A surface crowded with carboxylates is awkward to recognize, because each acid that a partner covers loses some of its water and needs something in return. The site studied here, on acyl carrier protein, posed that problem with a largely helical face on which aspartates and glutamates surrounded a few exposed hydrophobic side chains.

Target sequence: MFNKVVEIIIEQLGVEDKEITMETSLMKDLEADSLDAVEIIMALEDEFGIEIPDTEAENFKSIGDIVKYIEANK

Starting antibody Fv: VH: QVQLQQSGTELMRPGASVKISCKAFGYTSTRYTINWMKQRPGQGLDWIGYIGLGNGDTTNNRKFKGKATLTVDRSSSTAYMELSSLTSEDSAVYYCARGFGKISKFLYWGQGTLVTVSA VL: DIVLTQSPTYLAVSLGQRATISCRASESVYYLDNYLLHWYQQKPGQPPKLLIYRASRLQSGIPARFSGSGSRTDFTLTINPVETDDVATYYCQQSLQTPYTFGSGTKLEIK

The predicted pose of the binder on its target:
Amino acid sequence: MFNKVVEIIIEQLGVEDKEITMETSLMKDLEADSLDAVEIIMALEDEFGIEIPDTEAENFKSIGDIVKYIEANK
Amino acid sequence: QVQLQQSGTELMRPGASVKISCKAFGYTSTRYTINWMKQRPGQGLDWIGYIGLGNGDTTNNRKFKGKATLTVDRSSSTAYMELSSLTSEDSAVYYCARGFGKISKFLYWGQGTLVTVSA
Amino acid sequence: DIVLTQSPTYLAVSLGQRATISCRASESVYYLDNYLLHWYQQKPGQPPKLLIYRASRLQSGIPARFSGSGSRTDFTLTINPVETDDVATYYCQQSLQTPYTFGSGTKLEIK
Repeated sequence: MFNKVVEIIIEQLGVEDKEITMETSLMKDLEADSLDAVEIIMALEDEFGIEIPDTEAENFKSIGDIVKYIEANK
Repeated sequence: QVQLQQSGTELMRPGASVKISCKAFGYTSTRYTINWMKQRPGQGLDWIGYIGLGNGDTTNNRKFKGKATLTVDRSSSTAYMELSSLTSEDSAVYYCARGFGKISKFLYWGQGTLVTVSA
Repeated sequence: DIVLTQSPTYLAVSLGQRATISCRASESVYYLDNYLLHWYQQKPGQPPKLLIYRASRLQSGIPARFSGSGSRTDFTLTINPVETDDVATYYCQQSLQTPYTFGSGTKLEIK
């Protein structure tokens, strides 16, 4: 799960050669902006076949938050 | 994965109406729109409008007001565009594409539907 | 309506050289520290294919020889080096406001 989520995020942000962990912050560590965040959510919904409401997406601070949500709702 | 499949080629006479479809396969959130584009032979693209997959709300280019009507059947994830009072100016390839508000970059496109209007 | 003006209309470039395509918007396409200007490649009989989004972001699966730059109203698509597979028509598109609009297109050929 973690590796697939990271692949999507790397692809959407165009970041390579960065060490990404469950604690990695999209905004601070990967410098994602609010539009980046929206597009990452759309890509995750497409990949995993789930809906991620805006209210849940607003609470995602780290890669770990995303992975936990997807595992719980898959 | 998301795929958009459009209905087939339409050979029409002036004055008739035609309804073409765009079916979405894969997971589709209620936040997405289906956008329609017109492309005449050898020419660029005109955005016709979009329709919300969740609510059926439309936004239309005023250039196509009275010409194109957008509808959706949410149960089958299928968007429709009806072109009325056809003329030779309506002869074109029509595309659907999935969008999302101000970030409506169009990543997923249907294959296109050729509409030919001739006497 | 935001008018997108592309130049040149026709571009012939030698294999291995740089191609530069311009898109000028009639008003700024700025939104939340982004420019909502996107680039597409279209080959005959096919739908447009997204290359670059939000002015400078390379779409997944697109070769790194495609790049985008620009700000406010002036945007550039660069292909370097040009390969035979790049023979196509290129369009810019804005999504800041409806009606969404496309540039008139630039046809790229190998000379």

All structures and binding outcomes described here were computed predictions, and none came from an assay. Heavy- and light-chain residues carry the prefixes H: and L: and are numbered sequentially along each chain; unprefixed residues belong to the target. Each round was compared with the incumbent, the best design up to that point.

Round 1 tried H:Ile103→Trp, and predicted affinity was lower. The isoleucine, in CDR-H3, had rested against the target's Val38 and Met42. The variant could not be placed reliably, but an indole may have been too bulky for that spot.

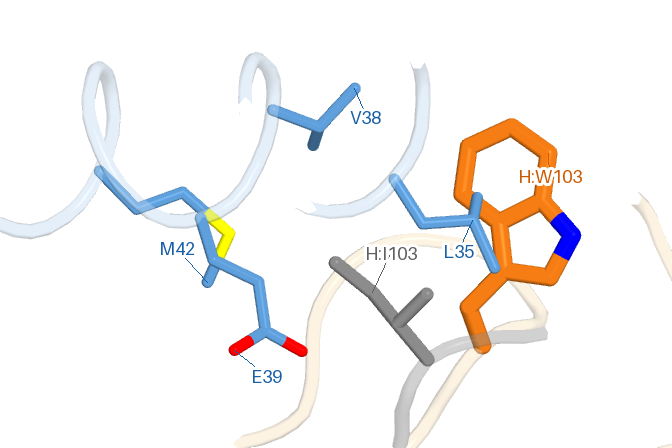
H:Ile103→Trp overlaid on the earlier pose near Leu35, Val38, Glu39 and Met42, with the old side chain gray, the new one orange and target residues blue. Dashes in these pictures mark polar contacts in a single prediction; the discussion ignores those that don't recur across predictions.

In round 2, L:Arg54→Tyr left the ranking essentially unchanged. This CDR-L2 arginine had formed salt bridges with Asp33, Asp36 and Glu39 and leaned on Leu35. The variant's pose was uncertain, so the contacts did not explain why losing the charge cost so little. The incumbent stayed.

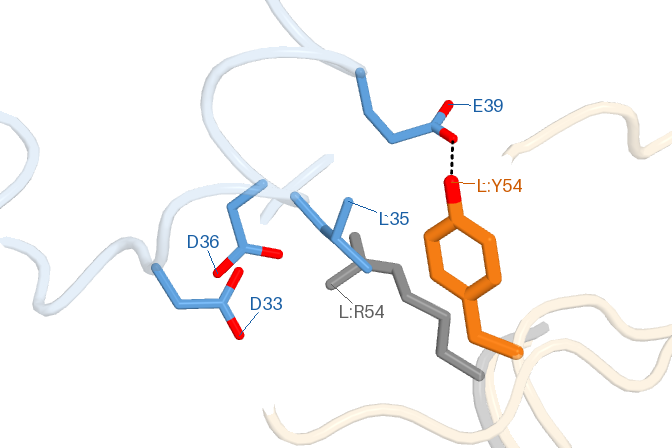
L:Arg54→Tyr beside Asp33, Leu35, Asp36 and Glu39.

Round 3 combined H:Thr30→Ser/L:Arg54→Lys for a predicted loss. The CDR-H1 threonine had made no consistent contact with the target. Lysine keeps arginine's charge but lacks its broad hydrogen-bonding group, which may have mattered among the acids. With no dependable pose and neither replacement tested alone, the cause remained open.

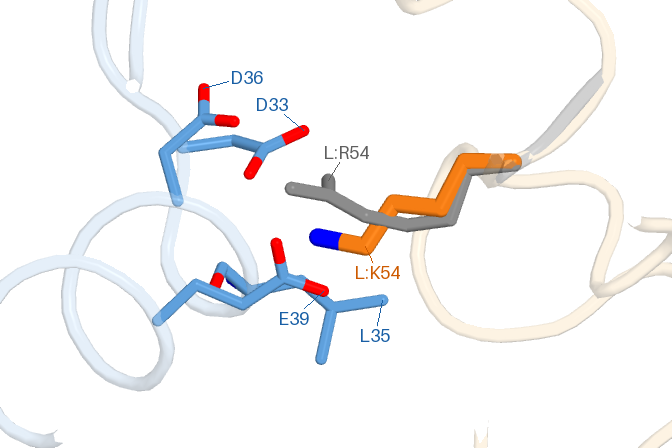
L:Arg54→Lys overlaid on the earlier pose near Asp33, Leu35, Asp36 and Glu39.

H:Ile103→Arg, in round 4, ranked worse. Its binding geometry was unresolved, but the replacement put a charge where isoleucine had met Val38 and Met42. Together with the tryptophan result, this suggested a preference for a compact, nonpolar side chain.

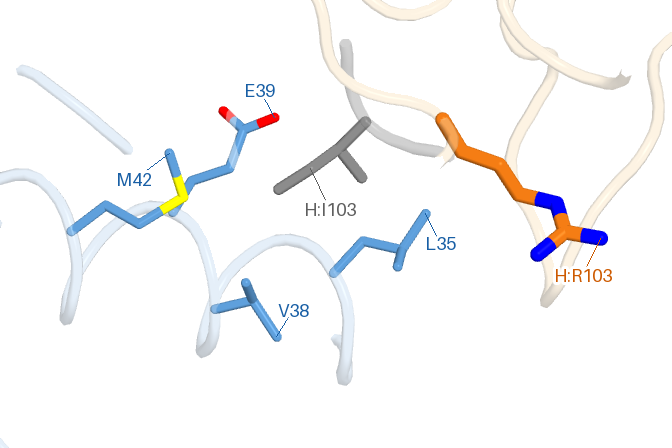
H:Ile103→Arg overlaid on the earlier pose near Leu35, Val38, Glu39 and Met42.

With H:Arg31→Leu, the design of round 5 was expected to be a weaker binder. The CDR-H1 arginine had paired with Glu45 and Asp54 and hydrogen-bonded to the backbone of Ile52. No trustworthy pose emerged, but leucine could supply neither kind of interaction.

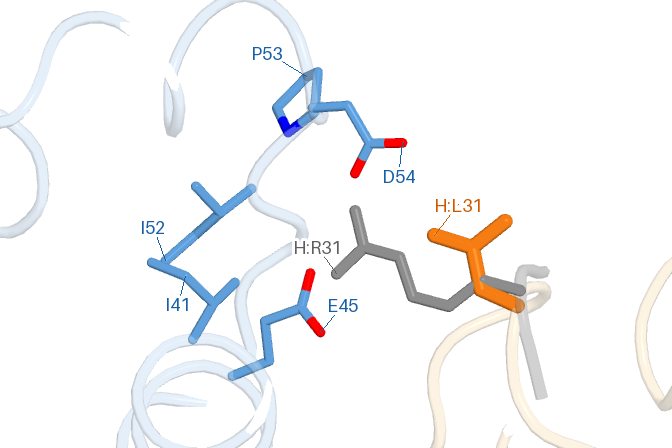
H:Arg31→Leu beside Ile41, Glu45, Ile52, Pro53 and Asp54.

Round 6 made L:Asn34→Gln and brought a predicted loss. In CDR-L1, the asparagine had hydrogen-bonded to Asp33 and touched Leu35. An extra methylene might have pushed the amide out of register, although the model was too uncertain to show this.

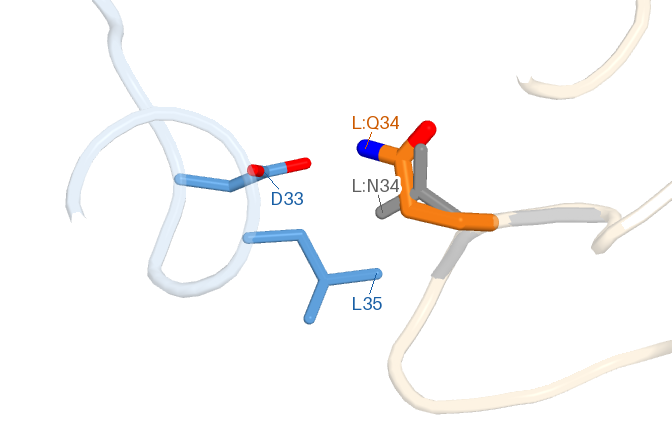
L:Asn34→Gln overlaid on the earlier pose near Asp33 and Leu35.

Predicted affinity was lower for L:Arg54→Asp in round 7. The pose was doubtful, but a carboxylate in place of the arginine would probably be repelled by Asp33, Asp36 and Glu39. Since neutral tyrosine had been tolerated, lost positive charge alone seemed an insufficient explanation.

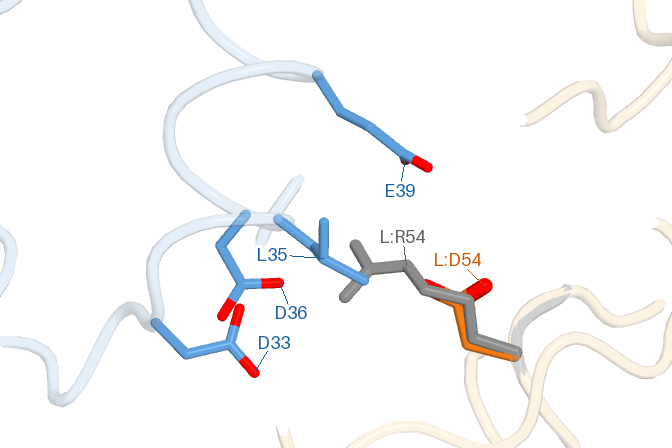
L:Arg54→Asp overlaid on the earlier pose near Asp33, Leu35, Asp36 and Glu39.

Round 8 introduced L:Asn34→His, with no appreciable change in rank. Histidine lay against Asp33 and Leu35 and hydrogen-bonded to Ser34 instead of Asp33, and the binder shifted. H:Val2 reached Glu11, while H:Ser29 and the backbone of H:Thr30 gained hydrogen bonds to Asp46. The salt bridges from L:Arg54 to Glu39 and from L:Arg57 to Asp36 disappeared. These changes apparently cancelled, and the incumbent remained.

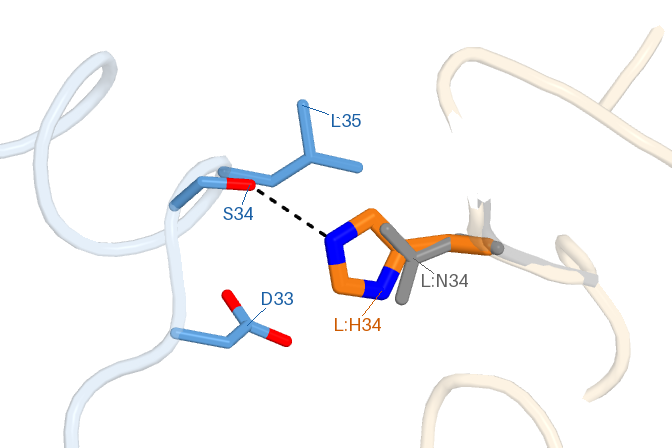
L:Asn34→His near Asp33, Ser34 and Leu35, with the old binder overlaid on the new pose.

In round 9, H:Phe100→Trp ranked about level with the incumbent and was not kept. Both rings covered Val38 and Met42 from CDR-H3, so there was apparently room for the larger one but little extra for it to do.

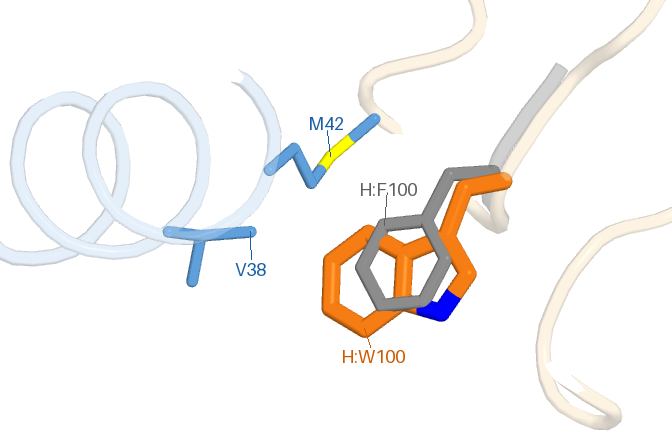
H:Phe100→Trp beside Val38 and Met42.

L:Tyr53→Arg, in round 10, produced a large predicted gain. This framework tyrosine, just before CDR-L2, had only grazed Gln12 and Glu39. Arginine hydrogen-bonded to the backbone of Gln12 and lay along Glu39, forming a salt bridge with it. Its reach and charge plausibly turned a marginal position into an anchor, and the variant became the incumbent.

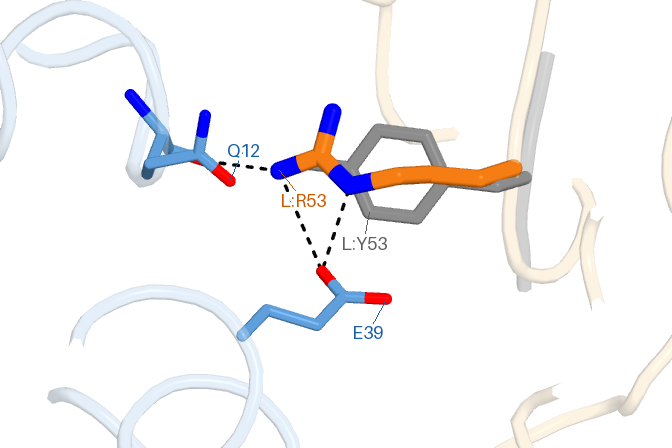
L:Tyr53→Arg beside Gln12 and Glu39.

Round 11 paired H:Lys105→Ala/L:Arg53→Tyr and ranked far worse, with no reliable placement. Both original side chains, the lysine reaching from CDR-H3, had formed salt bridges with Glu39. Undoing the previous replacement might by itself have accounted for the drop, so the alanine's share was unknown.

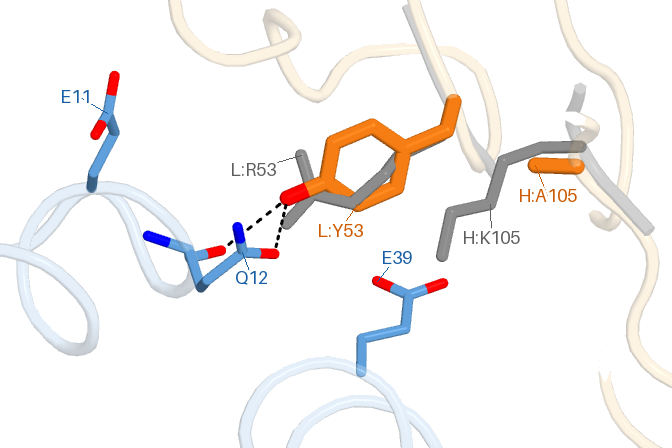
H:Lys105→Ala/L:Arg53→Tyr near Glu11, Gln12 and Glu39.

For H:Tyr32→Arg in round 12, predicted affinity was higher. The CDR-H1 tyrosine had touched Met42 and hydrogen-bonded to Glu45. Arginine kept the Met42 contact, added a hydrogen bond to that residue's backbone, and formed salt bridges with Glu45 and Asp46. This seemingly outweighed the loss of hydrogen bonds from H:Tyr108 to Asp46 and from L:Ser60 to Glu11. The replacement was carried forward.

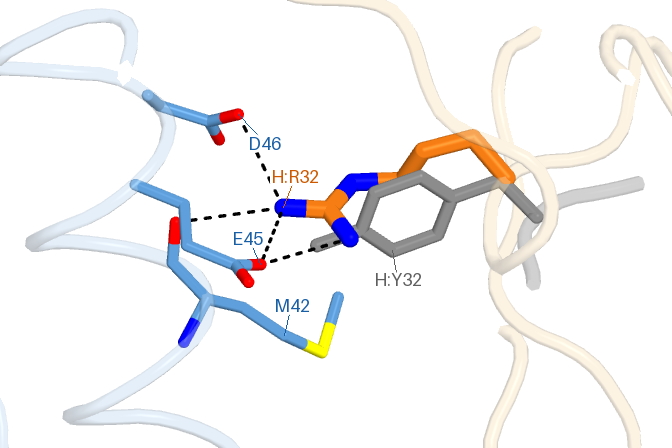
H:Tyr32→Arg beside Met42, Glu45 and Asp46.

Round 13 tested L:Leu36→Lys, and the predicted loss was large. The CDR-L1 leucine had merely brushed the target's Leu35, and the variant had no well-defined pose, so contacts did not explain the size of the effect. A charge may have been unwelcome beside this hydrophobic spot, or the leucine may have supported its own loop.

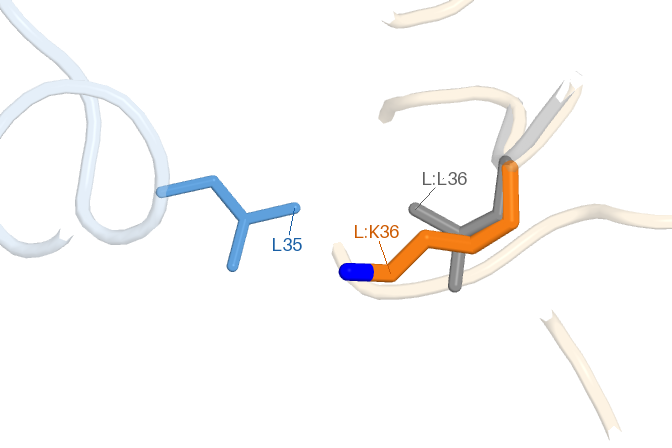
L:Leu36→Lys overlaid on the earlier pose near Leu35.

After H:Tyr27→Gly/L:Arg57→Gly in round 14, the design was expected to be a much weaker binder. The CDR-H1 tyrosine had spread across Glu45, Asp46, Gly49, Ile50 and Glu51, whereas glycine scarcely reached Asp46. In CDR-L2, the arginine's salt bridges to Asp33 and Asp36 vanished, and the pose moved. Support had been removed at both ends of the site, and the two effects could not be separated.

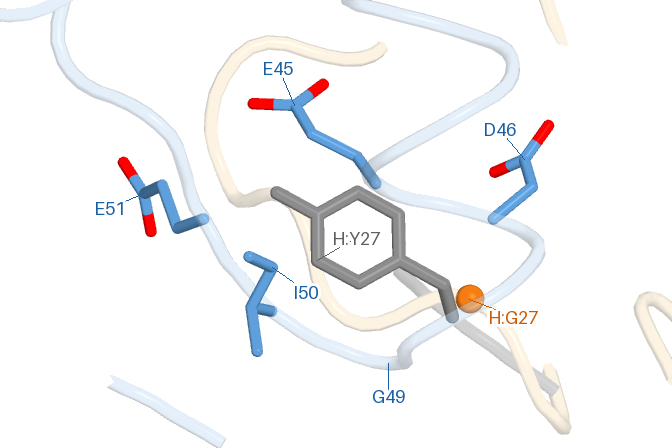
H:Tyr27→Gly beside Glu45, Asp46, Gly49, Ile50 and Glu51.

Round 15 joined H:Lys105→Tyr/L:Ser60→Tyr for a predicted gain. H:Tyr105 exchanged the lysine's salt bridge to Glu39 for a hydrogen bond and close packing against the same residue. L:Tyr60, in CDR-L2, settled against Glu11, which serine had hardly reached. With L:Arg53 and L:Arg54 already countering the charge of Glu39, added contact surface may have been worth more than another cation. Neither tyrosine could be credited alone, and both entered the incumbent.

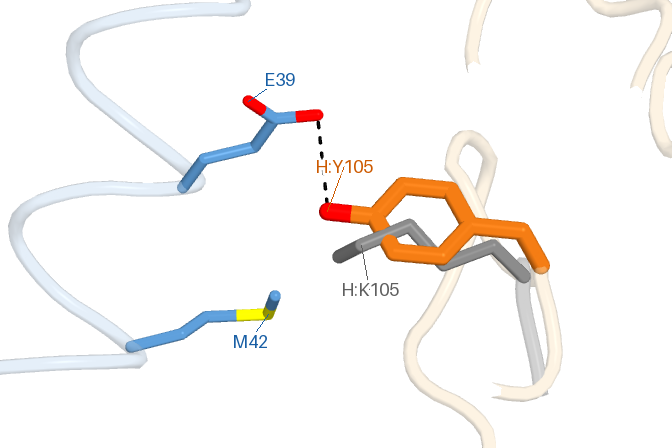
H:Lys105→Tyr beside Glu39 and Met42.

In round 16, H:Arg31→Ile ranked worse. Isoleucine found Met42 but gave up the salt bridges to Glu45 and Asp54 and the hydrogen bond to the Ile52 backbone. As with leucine, a hydrocarbon appeared to be a poor substitute for that polar network.

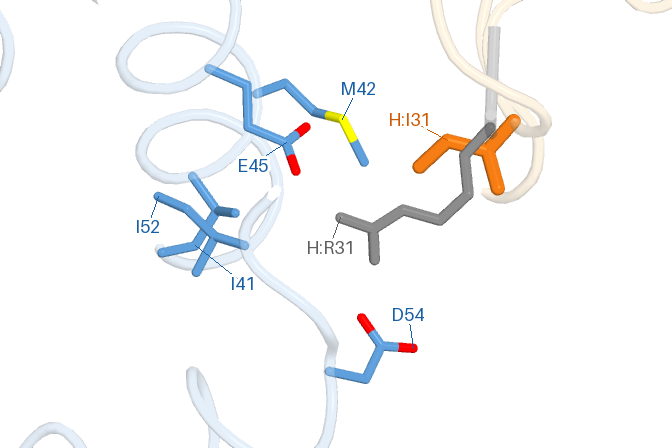
H:Arg31→Ile beside Ile41, Met42, Glu45, Ile52 and Asp54.

The best design overall was that of round 15, carrying H:Tyr32→Arg/H:Lys105→Tyr/L:Tyr53→Arg/L:Ser60→Tyr. It ranked far better than the starting antibody, and its interface was predicted with confidence.

Final design: VH: QVQLQQSGTELMRPGASVKISCKAFGYTSTRRTINWMKQRPGQGLDWIGYIGLGNGDTTNNRKFKGKATLTVDRSSSTAYMELSSLTSEDSAVYYCARGFGKISYFLYWGQGTLVTVSA VL: DIVLTQSPTYLAVSLGQRATISCRASESVYYLDNYLLHWYQQKPGQPPKLLIRRASRLQYGIPARFSGSGSRTDFTLTINPVETDDVATYYCQQSLQTPYTFGSGTKLEIK

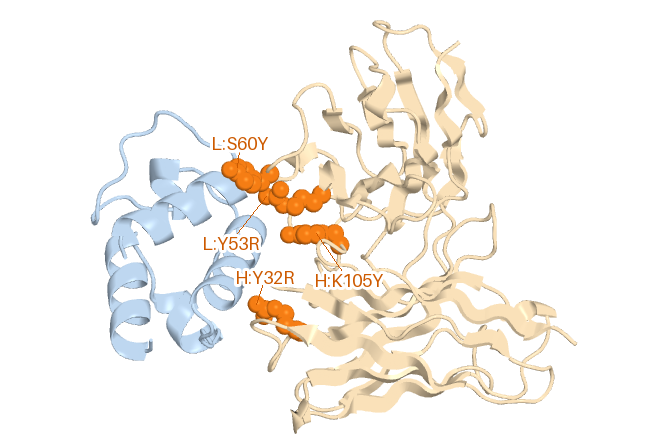
The final complex, with the target pale blue, the binder pale orange and side chains that differ from the start shown as orange spheres.

The predictions favored arginine where it could reach both an acid and the target's backbone: H:Arg31 and H:Arg32 around Glu45, and L:Arg53 at Glu39 and Gln12. H:Arg98 paired with Asp46, and L:Arg54 and L:Arg57 with Asp33 and Asp36, although tyrosine was tolerated at L:54. The hydrophobic patch of Leu35, Val38 and Met42 suited an aromatic ring at H:100 and a compact aliphatic side chain at H:103, with asparagine or histidine nearby at L:34. Tyrosines at H:27, H:105 and L:60 supplied packing around the patch, though none was tested in isolation.

The predictions disfavored an acid at L:54, aliphatic residues at H:31, tryptophan or arginine at H:103, glutamine at L:34, and stripping H:27 and L:57 to glycine together. Nor was positive charge favored everywhere: lysine at L:36 ranked far worse, and the added cations that earned a predicted gain were those placed directly against a carboxylate.